The target was a DUF1330 domain-containing protein.

Target sequence: MPAYVVLTREHTHDAQEMQRYSEKAKAAREGHDPQPLAFYGDFEVLEGSAMEGAVILRFPNMAAARAWYESPAYQEARKHRFLGADYRVFMVEGLEEA

Starting minibinder sequence: SRKERKRAAQRELREDIQALVEAGATDELIAEYINEYAEVLLRNGATDAEASDMREKGAMMLWLFEKATGRKPEVPSPAGKELVAAFIERVRAR

Computed backbone of the complex, before any changes:
């Protein structure tokens, strides 16, 4: 079963911290296998609160997604994401692939 | 249009990052270029959100190219240093 991590950015309030996040998040991908399915592409909010953009990452399974998210490297990057912007982040198990 | 300009900027950054990786620039030098690219976008009217998107896209593009090619220099080549400097100079002139 694949896993999907969905990140929606609600509001950016410190671009320099987001710069630090982007660099550290790149480093945190080492040893993990995220596949970007969407990465701040054009979007339209059909219902609910406004947002600035969204990312969808596919992982081989839920355990792999959790291993990435809970990794020391990603947790260090996340500190800067918290300082730079407001996000909603969740992961969800996908359907069995044909 | 604004959408067309964003797509053109994204394509340019992708091509530039690929060229820098191939020339032997390091992560640190390429990150400097990505930041300069985003700062120039801000100076020319981009929002903070648009600049942040470009920084994150740049970092993801770099990671994907390194993964696909196996190239991740730890020491910058002379060609990589020169190309980064040229790209920074080019975007600062905008």
């Amino acid at each position: 079963m694949p896993a999907y991590v969905v990140l929606t950015r609600e509001h950016t309030h410190d671009a320099q911290e987001m710069q630090r996040y982007s660099e550290k998040a790149k480093a945190a991908r080492e040893g993990h296998d995220p596949q970007p399915l969407a990465f701040y592409g054009d979007f339209e909010v059909l219902e609910g609160s406004a947002m600035e953009g969204a990312v969808i990452l596919r992982f081989p399974n839920m355990a792999a997604a959790r291993a990435w998210y809970e990794s020391p490297a990603y947790q260090e990057a996340r500190k800067h994401r918290f300082l730079g912007a407001d996000y909603r982040v969740f992961m969800v198990e996908g359907l069995e692939e044909a | 249009s604004r959408k067309e300009r964003k797509r053109a900027a994204q394509r340019e950054l992708r091509e530039d990052i690929q060229a820098l990786v191939e020339a032997g620039a390091t992560d640190e030098l390429i990150a400097e270029y990505i930041n300069e690219y985003a700062e120039v976008l801000l100076r020319n009217g981009a929002t903070d959100a648009e600049a942040s998107d470009m920084r994150e896209k740049g970092a993801m593009m770099l990671w994907l190219f390194e993964k696909a090619t196996g190239r991740k220099p730890e020491v910058p080549s002379p060609a990589g240093k020169e190309l980064v400097a040229a790209f920074i100079e080019r975007v600062r002139a905008r």

All structures and effects described here came from computing and comparing predicted interfaces, not from measurement.

## Trial 1: Arg71Lys

Arg71Lys, in a loop of the binder, was predicted to be neutral. Neither side chain made a lasting contact with the target, and the positive charge was preserved. A new hydrogen bond from the backbone of binder Ala49 to target Arg9 brought no evident advantage, and the starting design remained the incumbent.

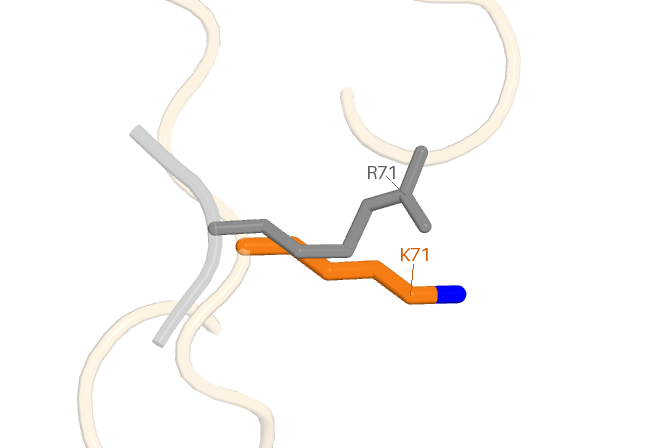
Arg71Lys is shown with the old side chain in gray and the new one in orange; target residues, blue in close-ups, are too distant to appear here. In every panel, a dashed line is a polar contact in that particular model; some don't hold up in repeat predictions, and the text doesn't count them.

## Trial 2: Lys72Gly

Lys72Gly, at the next loop position, was predicted to diminish binding greatly. The lysine had formed a salt bridge with target Glu30 while lying near the like charge of target Lys26, whereas glycine engaged neither. Losing the ion pair and making the loop more flexible may have outweighed any relief from repulsion. Lys72 was retained.

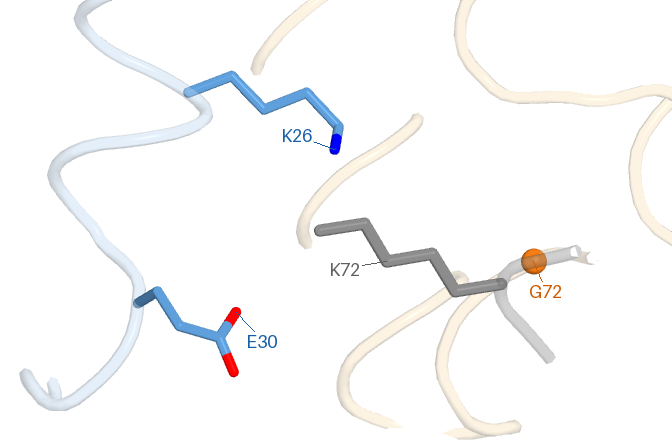
Lys72Gly is shown beside target Lys26 and Glu30.

## Trial 3: Arg7Trp

The Arg7Trp variant, altered in the binder's first helix, came out behind in the prediction. Arginine had made a salt bridge with target Asp42, which tryptophan only grazed. A neutral aromatic ring was probably a poor replacement for a cation next to this carboxylate, and the substitution was dropped.

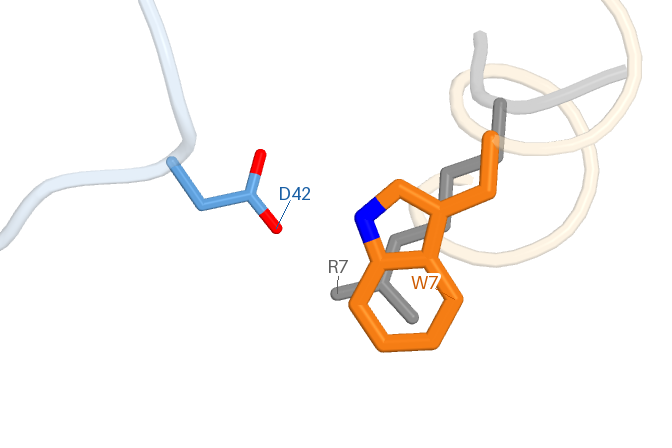
Arg7Trp is shown with target Asp42.

## Trial 4: Ala59Pro

With Ala59Pro in its third helix, the design was expected to be a weaker binder. Alanine had rested against target Ser22, but proline found no consistent partner, and the binder shifted on the target. The salt bridges from binder Lys3 to target Asp42 and from binder Asp27 to target Lys26 were lost. Binder Ser52 came to lie against target Ala15 and Gln16, while binder Lys57 approached the like charge of target Arg9. Proline lacks the amide hydrogen needed for helical hydrogen bonding, so it may have distorted the helix. The incumbent was unchanged.

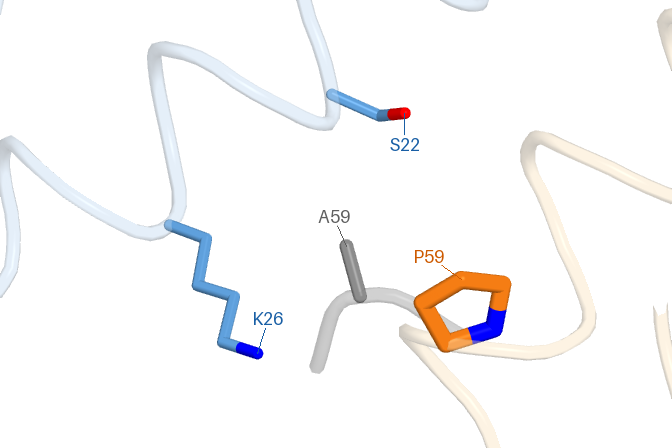
Ala59Pro is shown with target Ser22 and Lys26.

## Trial 5: Leu62Ile

Leu62Ile, also in the third helix, was predicted to be strongly deleterious. Both isomers packed against target Lys26, and the only contact lost was between binder Asn35 and target Gln19. These contacts did not explain so large an effect, although the β-branched isoleucine may have fitted the helix less well. Leucine was kept.

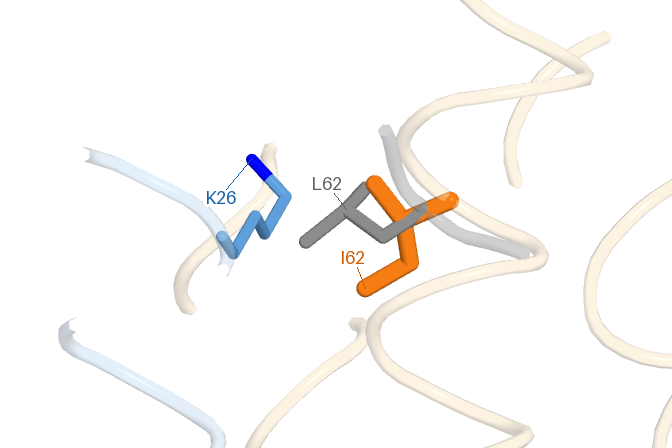
Leu62Ile is shown next to target Lys26.

## Trial 6: Glu56Lys

The charge reversal Glu56Lys came out far behind the incumbent in the prediction. From the third helix, the glutamate had nestled against target Tyr21, Phe39 and Tyr40 and formed hydrogen bonds with target Tyr40 and Tyr87. The variant could not be placed reliably on the target, so its contacts were unknown. A lysine side chain cannot accept hydrogen bonds as a carboxylate does, and it may also have been repelled by nearby target Arg9. The substitution was discarded.

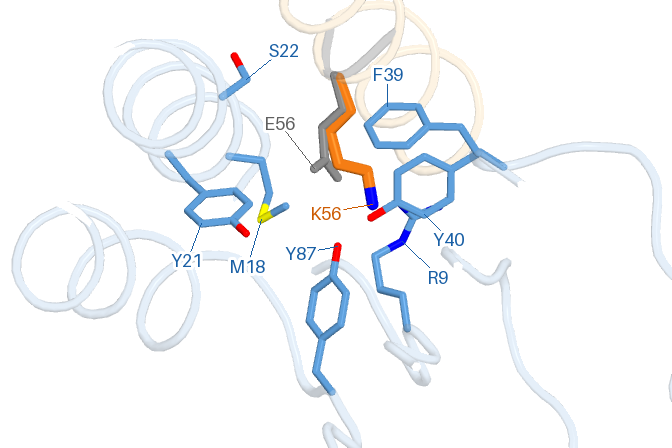
The Glu56Lys variant is overlaid on the incumbent's pose, among target residues including Arg9, Tyr21, Phe39, Tyr40 and Tyr87.

## Trial 7: Ala49Trp

Ala49Trp, early in the third helix, was expected to give a much weaker binder. Alanine had sat against target Glu52, whereas the far larger tryptophan only brushed that residue and target Arg9. Binder Glu56 also lost its hydrogen bond to target Tyr87, and binder Lys3 its packing against target Asp42. The site probably could not accommodate an indole ring without disturbing the fit, and alanine stayed.

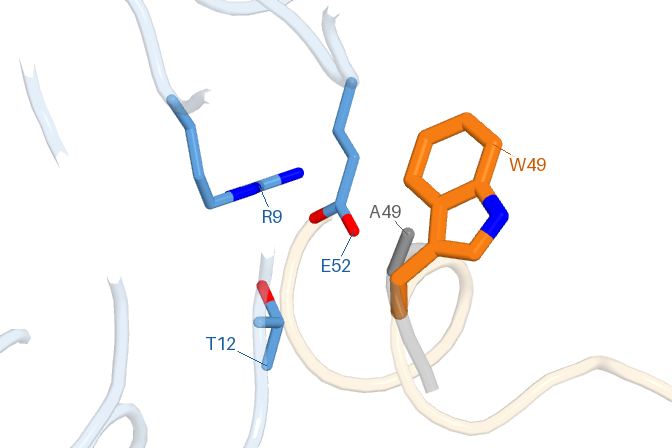
Ala49Trp is shown with target Arg9, Thr12 and Glu52.

## Trial 8: Asp53Gln

Asp53Gln, one turn further along the third helix, was predicted to boost binding. Aspartate had formed a salt bridge with target Arg9 and packed against target Tyr40. Glutamine kept the packing and exchanged the salt bridge for a hydrogen bond to the backbone of target Glu52.

Nearby, binder Ser52 gained a hydrogen bond to target Arg9, and binder Asp48 and Glu56 met target Ala15 and Ser22, respectively. Binder Lys3 lost its salt bridge with target Asp42, and binder Ala59 its contact with target Ser22. Removing a negative charge close to target Glu52 may have helped, since a neutral side chain avoids repulsion and costs less to bury. This variant became the incumbent.

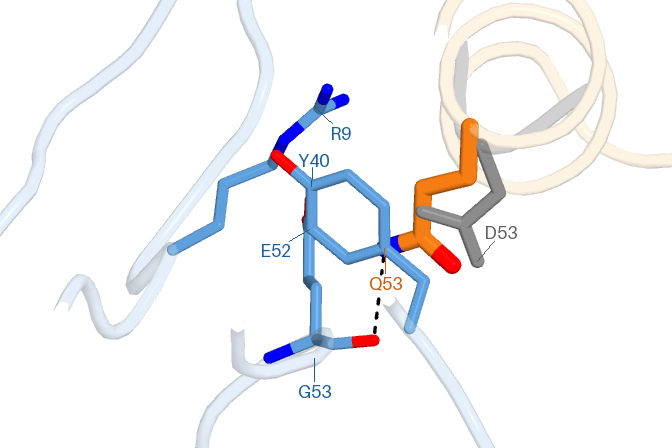
Asp53Gln is shown with target Arg9, Tyr40, Glu52 and Gly53.

## Trial 9: Arg55Thr

Adding Arg55Thr gave a design that came out ahead in the prediction. Both residues packed against target Gln19 from the third helix, so the differences lay elsewhere. Binder Ser52 gained contacts with target Ala15 and Met18, binder Ala59 traded target Lys26 for target Ser22, and binder Glu56 lost its contact with that serine. The shorter side chain may have let the binder settle more closely against this target helix. Thr55 was carried forward with Gln53.

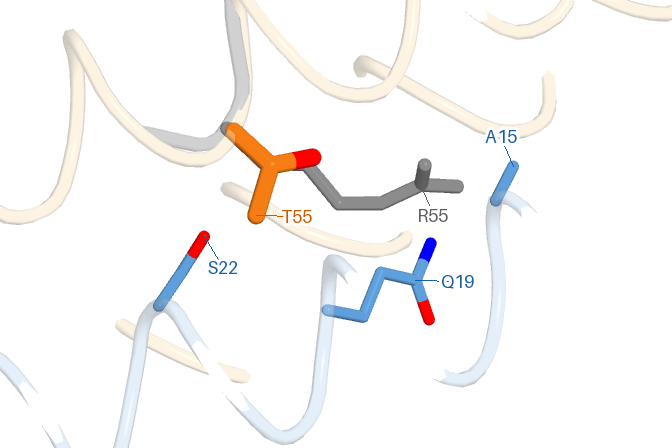
Arg55Thr is shown alongside target Ala15, Gln19 and Ser22.

## Trial 10: Ala59Tyr

Ala59Tyr was predicted to be beneficial. Where alanine had reached only target Ser22, tyrosine lay across target Ser22, Glu23 and Lys26. Binder Glu56 regained its contact with target Ser22, although binder Asn35 lost a hydrogen bond to target Glu23. The ring probably helped by covering more of the target helix, including the aliphatic parts of its charged side chains, while preserving the backbone hydrogen bonding that proline could not. Tyr59 joined Gln53 and Thr55 in the incumbent.

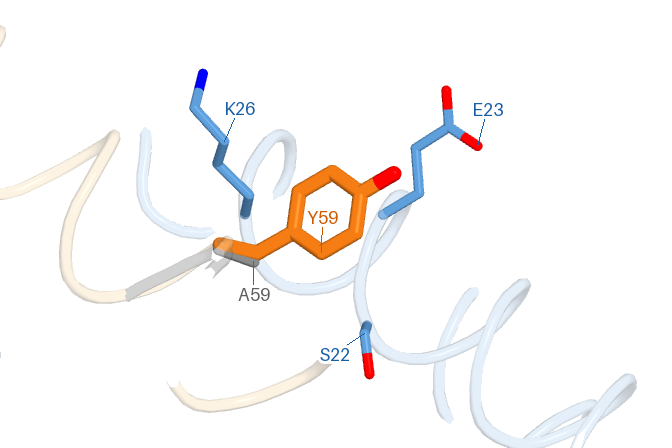
Ala59Tyr is shown with target Ser22, Glu23 and Lys26.

## Trial 11: Gln53Met

Gln53Met came out level with the incumbent in the prediction. Methionine gave up the hydrogen bond to the backbone of target Glu52, kept the contact with target Tyr40, and added packing against target Arg9, Glu52 and Gly53. Either the broader packing made up for the hydrogen bond, or that bond had contributed little. Gln53 was retained.

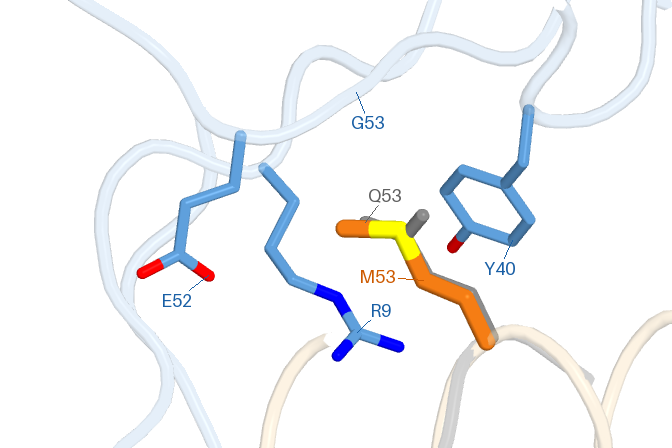
Gln53Met is shown among target Arg9, Tyr40, Glu52 and Gly53.

## Trial 12: Lys3Leu

Lys3Leu, in the first helix, was predicted to leave binding essentially unchanged. Leucine lay against target Asp42 as lysine had. The lysine no longer formed a salt bridge in the incumbent, which may explain why its charge was dispensable. The substitution was not adopted.

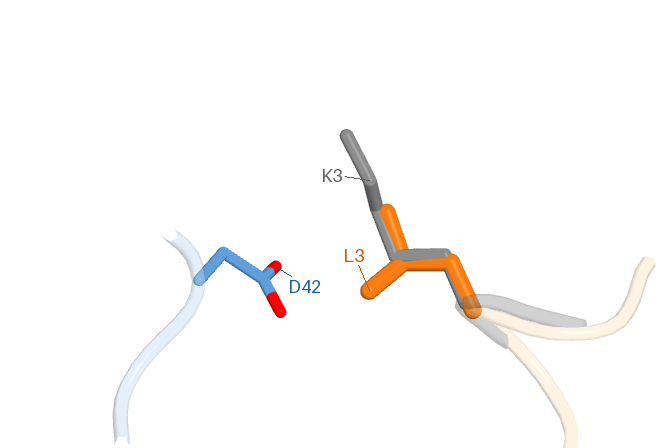
Lys3Leu is shown beside target Asp42.

## Trial 13: Asp48Met

The Asp48Met variant was expected to bind about as well as the incumbent. Near the start of the third helix, aspartate had touched target Ala15, and methionine extended this contact to target Thr12 and His13. Meanwhile, binder Glu39 lost a hydrogen bond to target Gln16, possibly offsetting the added packing. Asp48 remained in place.

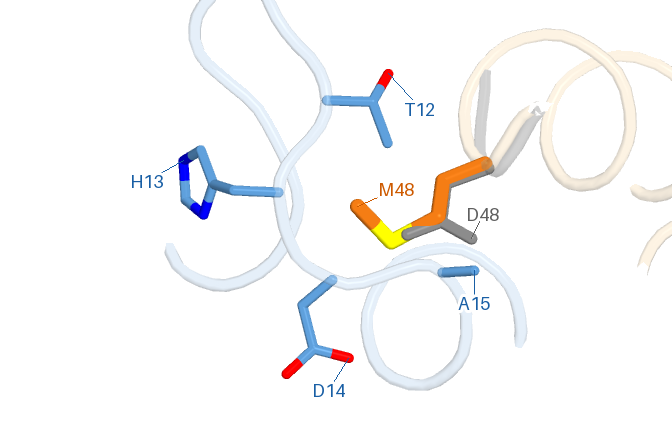
Asp48Met is shown with target Thr12, His13, Asp14 and Ala15.

## Trial 14: Gln53Val

Gln53Val was predicted to be neutral. Valine still packed against target Tyr40 but could not form the hydrogen bond to the backbone of target Glu52. Binder Glu56 gained a hydrogen bond to target Tyr87, while binder Lys3 and Ala49 lost contact with target Asp42 and Glu52, respectively. Because glutamine, methionine and valine fared alike, the earlier gain over aspartate probably owed more to removing the charge than to a particular hydrogen bond. The incumbent kept Gln53.

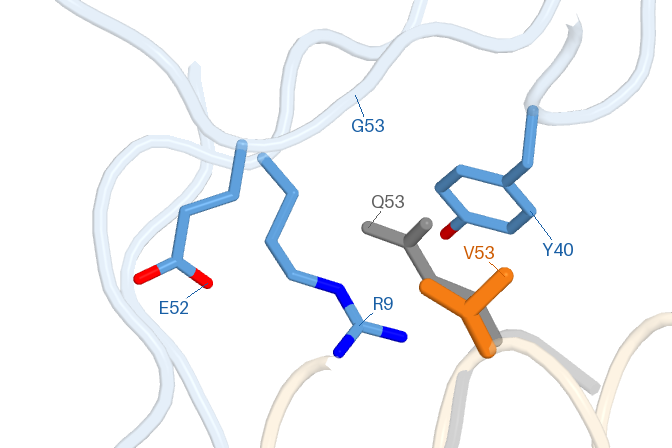
Gln53Val is shown with target Arg9, Tyr40, Glu52 and Gly53.

## Trial 15: Glu56Ile

Glu56Ile was predicted to diminish binding sharply. In the incumbent, the glutamate made a salt bridge with target Arg9 and a hydrogen bond with target Tyr40, and it packed against target Tyr21, Ser22, Phe39 and Tyr40. Isoleucine kept only the packing with the last two. Binder Ser52 also lost its hydrogen bond to target Arg9, and binder Lys3 and Ala49 parted from target Asp42 and Glu52, respectively. Together with the lysine result, this suggested that the site favored a carboxylate despite its aromatic lining. Glu56 was retained.

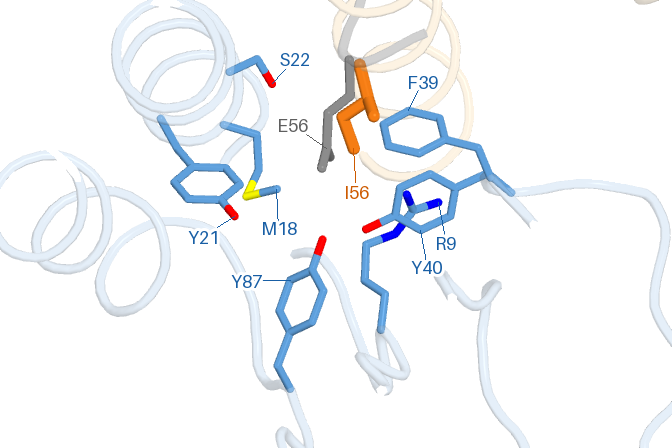
Glu56Ile is shown among target residues including Arg9, Tyr21, Ser22, Phe39 and Tyr40.

## Trial 16: Asp27Pro

Asp27Pro, in the second helix, came out neither ahead nor behind in the prediction. Aspartate had formed a salt bridge with target Lys26, with which proline made only marginal contact. The bridge may have been redundant, since binder Glu66 paired with the same lysine. Proline was perhaps tolerated because the position lay near the start of its helix. The incumbent stood.

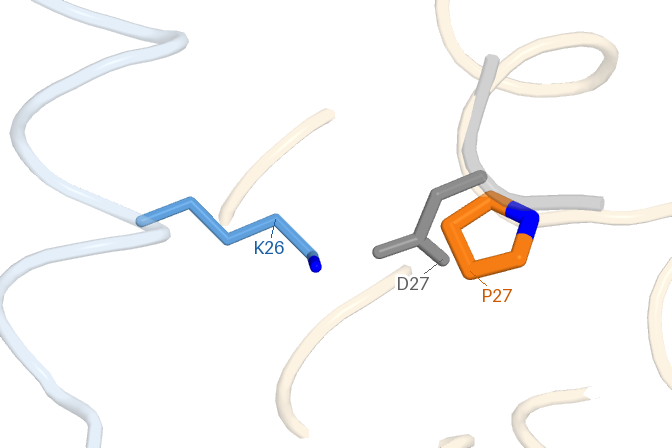
Asp27Pro is shown next to target Lys26.

## Final design and target preferences

The best design overall carried Asp53Gln, Arg55Thr and Ala59Tyr. It was expected to be a much stronger binder than the starting design, and its interface was predicted with confidence.

Final sequence: SRKERKRAAQRELREDIQALVEAGATDELIAEYINEYAEVLLRNGATDAEASQMTEKGYMMLWLFEKATGRKPEVPSPAGKELVAAFIERVRAR

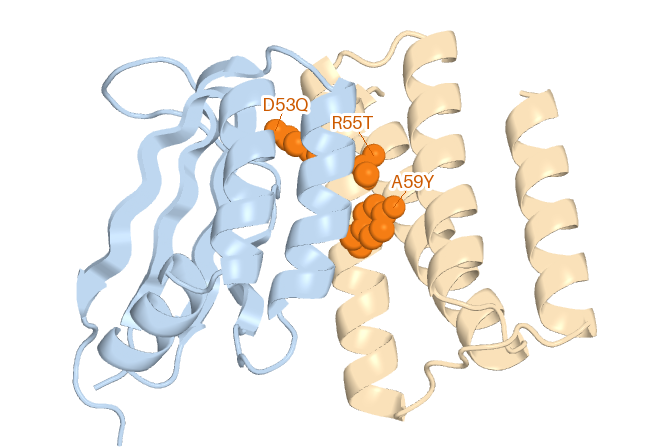
The final complex is shown with the target in pale blue, the binder in pale orange, and the side chains introduced by Asp53Gln, Arg55Thr and Ala59Tyr as orange spheres.

The binder's third helix carried most of the interface. There the predictions favored glutamate at position 56, engaging target Arg9 and Tyr40, and an uncharged residue at 53, where glutamine, methionine and valine were comparable. They also preferred a small alanine to tryptophan at 49, a compact threonine to arginine at 55, a broad tyrosine ring at 59 across target Ser22, Glu23 and Lys26, and leucine to isoleucine at 62. Binder Met60, Trp63 and Leu64 supplied hydrophobic packing around target Pro34, Pro36 and Phe39, and binder Lys57, Glu66 and Lys67 added polar contacts, but none of these was varied.

Outside this helix, the predictions favored keeping binder Arg7 opposite target Asp42. They also favored binder Lys72 over glycine, although its salt bridge with target Glu30 was absent from the final model. Binder positions 3, 27, 48 and 71 each tolerated the one substitution tried. The changes to avoid, according to the predictions, were loss of the carboxylate at 56, bulk at 49, proline at 59, isoleucine at 62, tryptophan at 7 and glycine at 72.